Student: The target is Bacteriocin-protection protein, with this sequence: MSSSRVPGGVVHTLPADLRDVLSANPTALEAWRDITPLARNEFICWVEDAKQETTRARRIRRTKEELEEGQRRPCCWPGCKHRERTGH

The starting minibinder is: SNLNIEEIIKRFKEIVKQPDAMRKLREAARQYSQSDLEILLETFDELALKDKSNAEFYSSVSNQVEAVLDEFAQ

Structure prediction before any mutation:
């Protein structure tokens, strides 16, 4: 049942709530699989950086919507701070 | 303070042309009250859905406004 893997990011594991939204929305899931591993990592980092549950829920919804609109990376996210060992 | 959406769009469009635009958007957003920012978030999310040709700009704004709002609940 869960053998259809929804790929994660370079550093960040795909959280269950974001995975569930992507799995339920075929257009967004197709785009998610098509973007780069670095881009997936940026979306996951953005979602997980939320401090409030309402912010997290909006970022998950916005990830789906932005992917459906053809965006290939999170709009204007300054970058994953948890990749300190990458890209100096 | 009063929200003039058309004026805010014009201001924010000028900001996104500048270097370090996202930080400057957050700085500008911090000048608004929490309740005004909630209105701006909903307004720009709606604009992004209604106007696809400018959706990236509207999403940029709503994402930075949301980031500022997220700080208030700490």

Every structure and binding outcome here is a prediction, not a measurement.

True or false: compared with the starting sequence, the binder edits S59R/D70H change predicted binding very little.

Tutor: False; predicted binding deteriorates sharply. In the starting binder, S59 hydrogen-bonds to target R62, while D70, also on helix 4, hydrogen-bonds to target T55 and the backbone of target K51 and Q52. The variant has no reliable bound pose, and either edit could be responsible. The start remains the parent sequence, on which the next step builds.

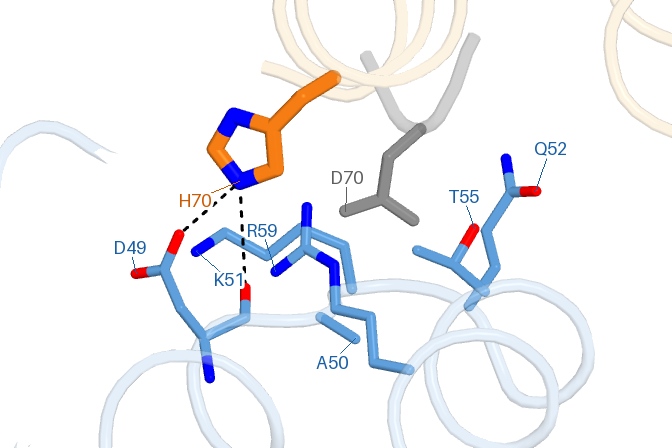
Binder edit D70H near target K51, Q52 and T55, with the old side chain gray, the new one orange and target residues blue. Dashes in these pictures mark polar contacts in a single prediction; only those that persist from model to model count as bonds in the text.

Student: Tell me whether the S60M/D70H variant gains or loses predicted affinity.

Tutor: It loses predicted affinity. Binder S60 only grazes target C75 and C76, whereas binder D70 is closely engaged. Again the binder cannot be placed with confidence, which casts suspicion on the shared D70H without isolating it.

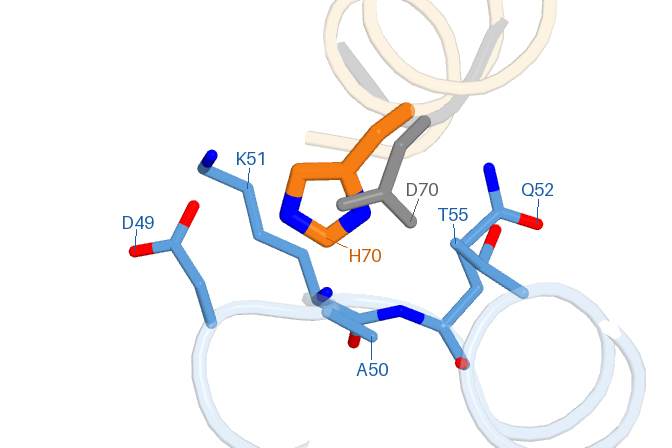
D70H overlaid on the parent pose, beside target K51, Q52 and T55.

Student: Is S62N/E66F bad news for modelled binding?

Tutor: Yes, the prediction is very bad news. Binder S62 merely brushes target R62, but binder E66 forms a salt bridge with target R59. Phenylalanine cannot pair with that charge, which may be why no convincing complex emerges, though S62N could contribute.

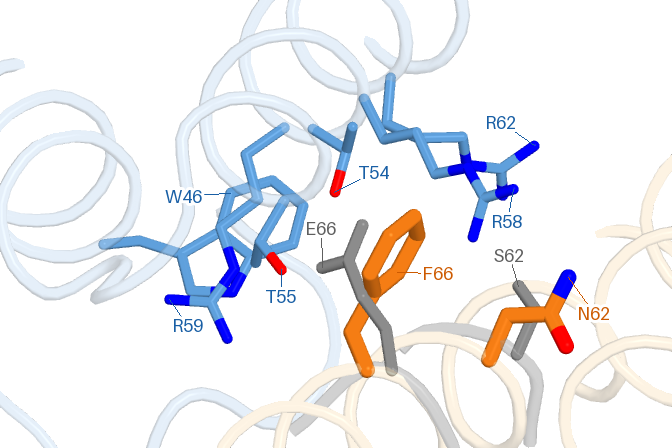
S62N/E66F overlaid on the parent pose, near target T55, R58, R59 and R62.

Student: With S59T, is predicted binding tightened or loosened?

Tutor: Tightened, by the look of the prediction. Binder position 59 trades its hydrogen bond to target R62 for packing against target C75, plausibly through threonine's extra methyl group. Elsewhere, binder E66 gains a salt bridge to target R58, and binder D45 loses its bridge to target R62. S59T joins the parent sequence.

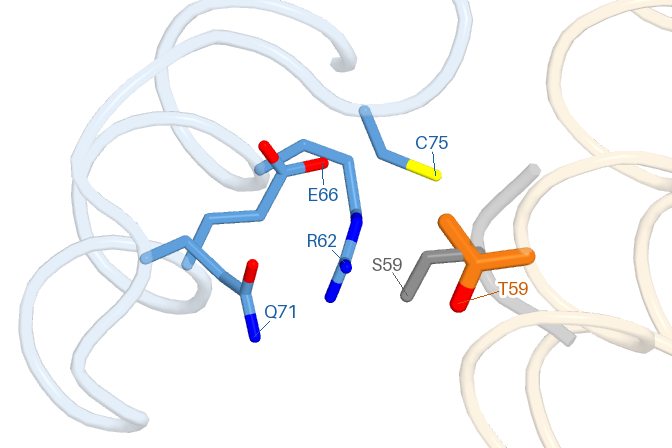
S59T among target R62, E66, Q71 and C75.

Student: Weaker or stronger in the model: the binder with E66K?

Tutor: Much weaker, as modelled. Binder E66 pairs with target R58 and R59. Lysine brings a positive charge to those arginines, so repulsion probably explains why the binder finds no dependable pose.

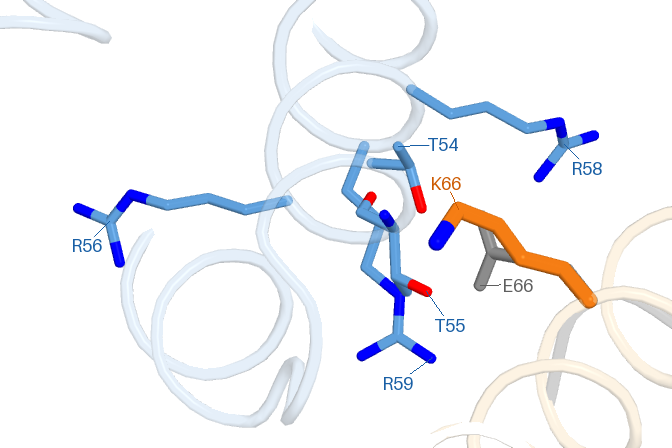
E66K overlaid on the parent pose, near target T55, R58 and R59.

Student: True or false: compared with the parent sequence, D70S changes predicted binding very little.

Tutor: False; predicted binding deteriorates greatly, and the pose becomes uncertain. Binder D70 nestles against target A50, K51 and T55, hydrogen-bonding to the loop backbone there. Serine can hydrogen-bond too, but is probably too short to replace that network, and it lacks the charge.

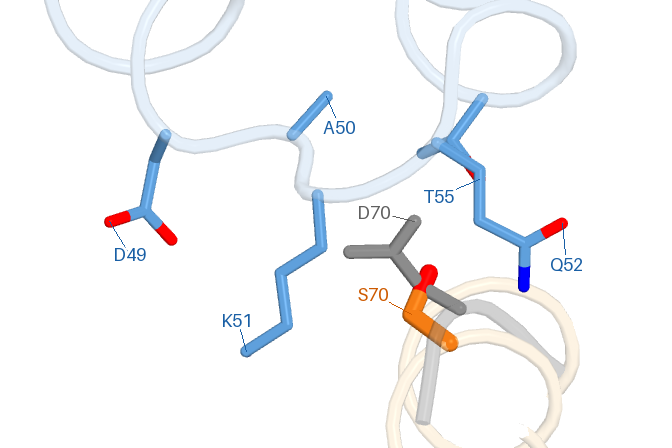
D70S overlaid on the parent pose, beside target A50, K51, Q52 and T55.

Student: Tell me whether D70V gains or loses computed affinity.

Tutor: It loses a great deal of computed affinity, with no trustworthy placement. Valine is close to aspartate in size, but its side chain cannot accept hydrogen bonds from the target loop. Filling the space seems insufficient.

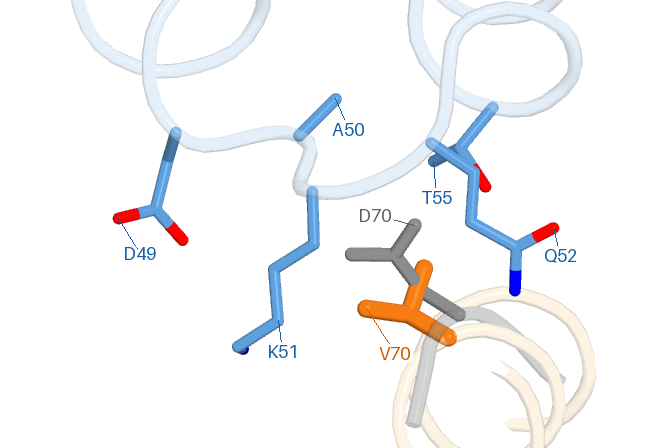
D70V overlaid on the parent pose, beside target K51, Q52 and T55.

Student: Is D45Q/E66Y bad news for predicted binding?

Tutor: Yes, it is predicted to be very bad news. Binder D45, on helix 3, forms salt bridges with target R58 and R61, as binder E66 does with target R58 and R59. Both charges vanish together, along with any clear pose, so the blame cannot be divided.

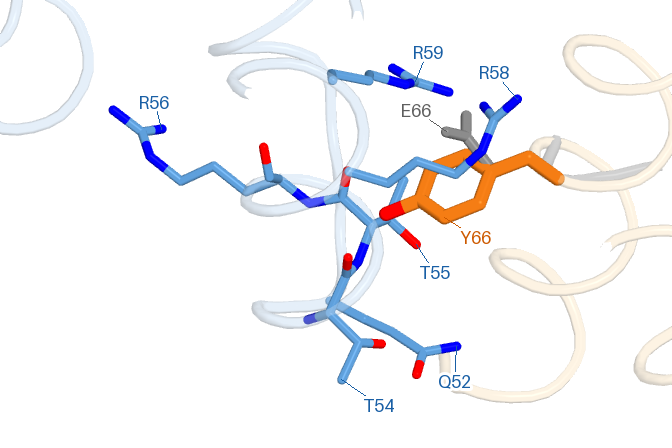
E66Y overlaid on the parent pose, near target T55, R58 and R59.

Student: With L41Q, is modelled binding tightened or loosened?

Tutor: Loosened, going by the model. Binder L41, on helix 3, rests against target R58, and so does glutamine, so the contacts don't explain the loss. Leucine may better suit the nonpolar stretch of the arginine side chain.

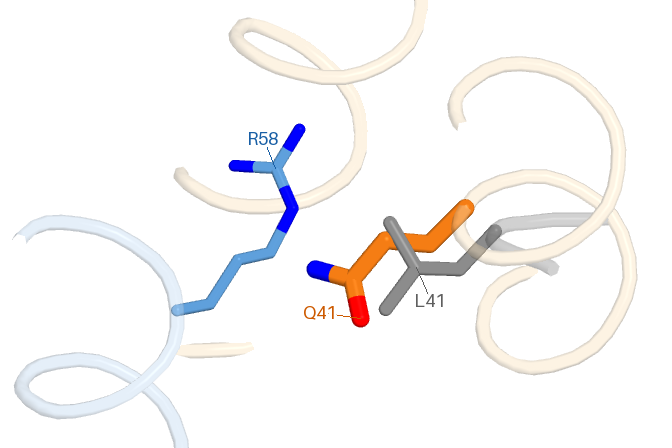
L41Q beside target R58.

Student: Weaker or stronger, as predicted: the binder with L41D/D70T?

Tutor: Far weaker in the prediction, with no settled pose. The edits replace both the leucine against target R58 and the aspartate that holds the target's K51 and Q52 backbone. Earlier steps suggest that losing binder D70 could suffice, leaving L41D's share unknown.

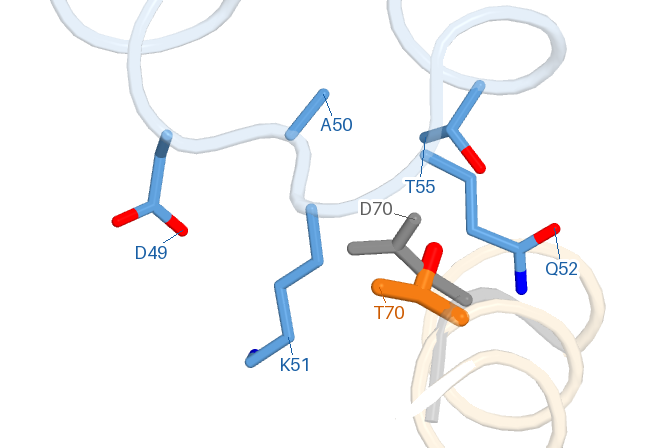
D70T overlaid on the parent pose, beside target K51, Q52 and T55.

Student: True or false: D70Q changes computed binding very little.

Tutor: False; computed binding deteriorates badly, and the binder's position is unresolved. Glutamine is polar, but longer than aspartate and neutral. The target's backbone at K51 and Q52 apparently prefers a compact carboxylate.

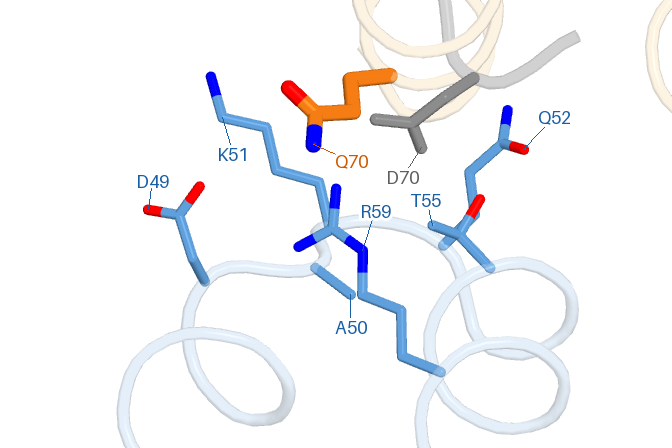
D70Q near target K51, Q52, T55 and R59.

Student: Tell me whether L41D/T59W gains or loses predicted affinity.

Tutor: It loses predicted affinity heavily, leaving no credible complex to inspect. Tryptophan may be too bulky where binder T59 meets target C75, and aspartate gives up leucine's nonpolar surface against target R58. Either or both could matter.

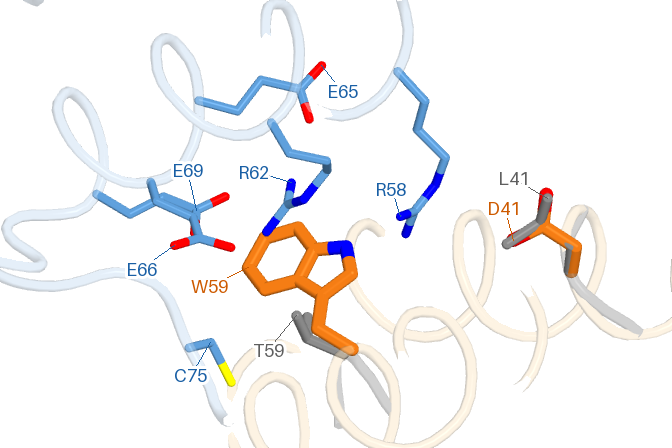
L41D/T59W overlaid on the parent pose, near target R58, R62, E66 and C75.

Student: Is N63I bad news for modelled binding?

Tutor: No, neither good nor bad in the model. Binder N63, on helix 4, hydrogen-bonds to target R58 and the backbone of target C75; isoleucine instead lies against target R62, C75 and C76. Binder M22 loses its packing with target C76, as does binder E66 with target R59. Gains and losses seem to cancel, and the parent sequence keeps N63.

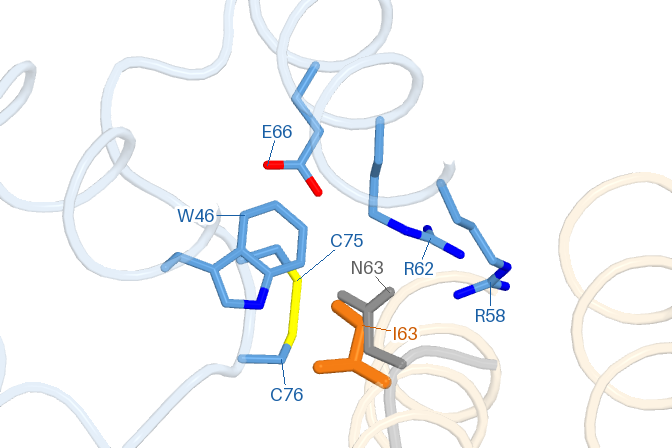
N63I among target R58, R62, C75 and C76.

Student: With E66D, is computed binding tightened or loosened?

Tutor: Tightened, as computed. Binder D66 keeps the salt bridges to target R58 and R59, while contact with target T55 lapses. No new contact explains the gain, though a shorter side chain may sacrifice less freedom on binding. E66D is carried forward.

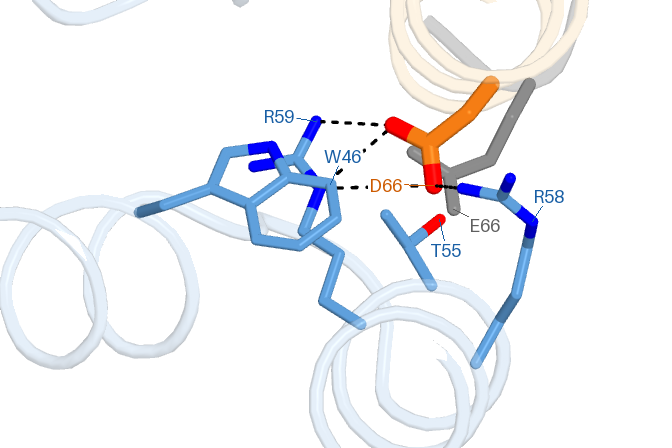
E66D near target W46, T55, R58 and R59.

Student: Weaker or stronger in the model: the binder with A55R?

Tutor: Much weaker, the model says. Binder A55, on helix 4, has no consistent target contact, while arginine touches and hydrogen-bonds to target Q71. However, binder M22 and S60 come away from target C76, and binder N63 loses its hydrogen bond to target R58. The new contact seems to cost more than it brings.

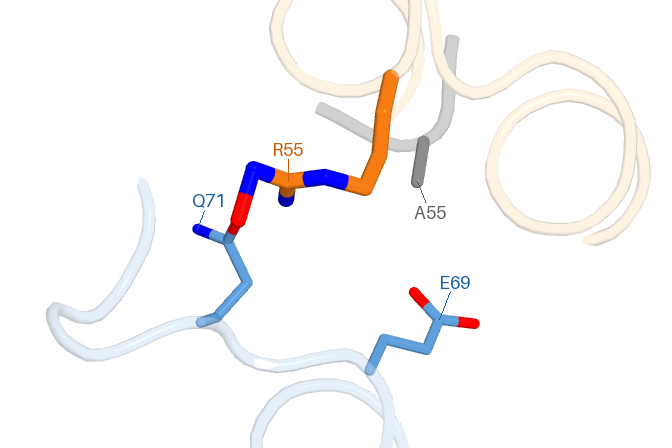
A55R beside target E69 and Q71.

Student: True or false: D66P changes predicted binding very little.

Tutor: False; predicted binding deteriorates severely, with no reliable pose. Proline removes the charge that pairs with target R58 and R59, and it may also distort the binder's helix 4.

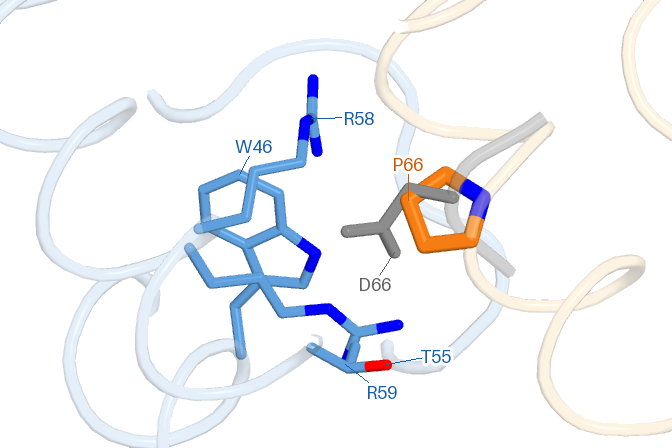
D66P overlaid on the parent pose, near target R58 and R59.

Student: Tell me whether T59V/D70E gains or loses modelled affinity.

Tutor: It loses modelled affinity. Binder V59 packs against target R62 and C75, but lacks the hydrogen bond to target R62 that T59 makes in the current parent sequence. Binder E70 keeps most of aspartate's contacts, though its own backbone no longer bonds to target Q52, and binder A73 gains contact with target K51. Keeping the acid may preserve the pose, but either edit could cause the loss.

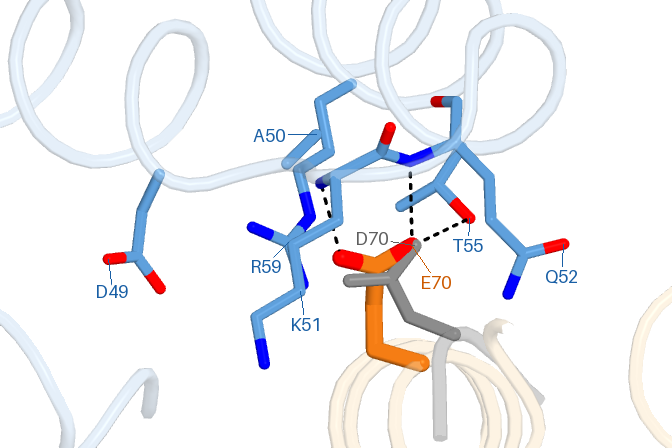
D70E beside target A50, K51, Q52 and T55.

Student: Is E56R/F72M bad news for predicted binding?

Tutor: No, the prediction is good news, and both edits enter the parent sequence. On helix 4, binder E56 skims target C75, and arginine skims target Q71 as well. Binder position 72 hardly reaches target Q52 before or after. Such faint contacts don't explain the gain, and neither edit can be credited alone.

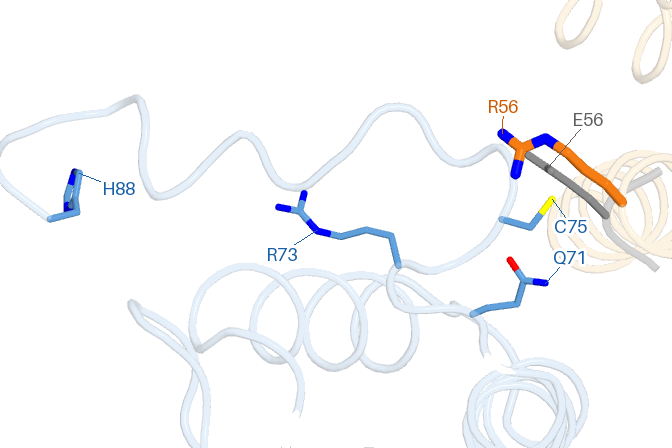
E56R near target Q71, R73, C75 and H88.

Student: With D45L, is modelled binding tightened or loosened?

Tutor: Greatly loosened, by the look of the model. Binder D45's salt bridges to target R58 and R61 give way to leucine packing against target R62, and the pose shifts. New salt bridges link binder E42 to target R61 and binder D66 to target R62, but binder L49, T59 and S60 lose interactions with target E65, R62 and C76, respectively. The aspartate appears to keep the binder aligned, and it stays.

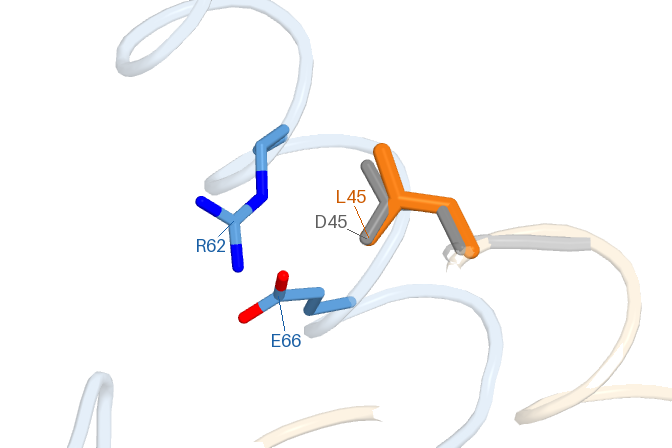
D45L near target R62 and E66, with the parent binder overlaid on the variant's pose.

Student: Which design comes out best overall?

Tutor: The one carrying E56R/S59T/E66D/F72M, predicted to bind far better than the start, with a confidently modelled interface: SNLNIEEIIKRFKEIVKQPDAMRKLREAARQYSQSDLEILLETFDELALKDKSNARFYTSVSNQVDAVLDEMAQ

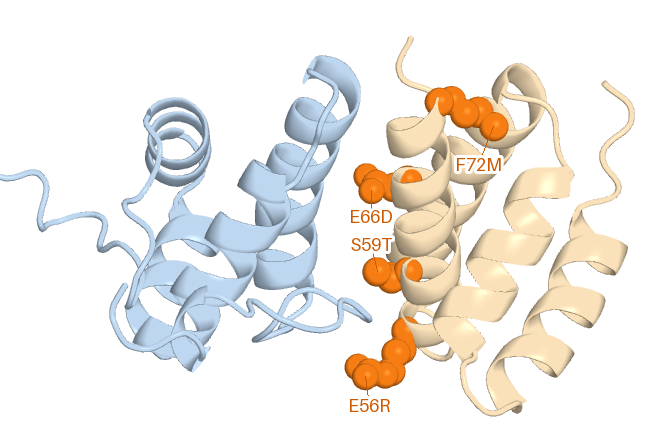
The whole final complex, with the target pale blue, the binder pale orange and side chains that differ from the start as orange spheres.

Student: What does this target want from a binder?

Tutor: The predictions favor well-placed aspartates: binder D45 facing target R58 and R61, binder D66 facing target R58 and R59, and binder D70 holding target T55 and the loop at K51 and Q52. They also favor leucine at binder 41 against target R58, and a small threonine at binder 59, which packs against target C75 and can hydrogen-bond to target R62. Binder 63 accepts asparagine or isoleucine, and binder R56 and M72 are favored as a pair, for unclear reasons.

They argue against removing the acid at binder 45, 66 or 70, and against arginine at binder 55. Bulky residues at binder 59 also look risky, though they appear only alongside other edits.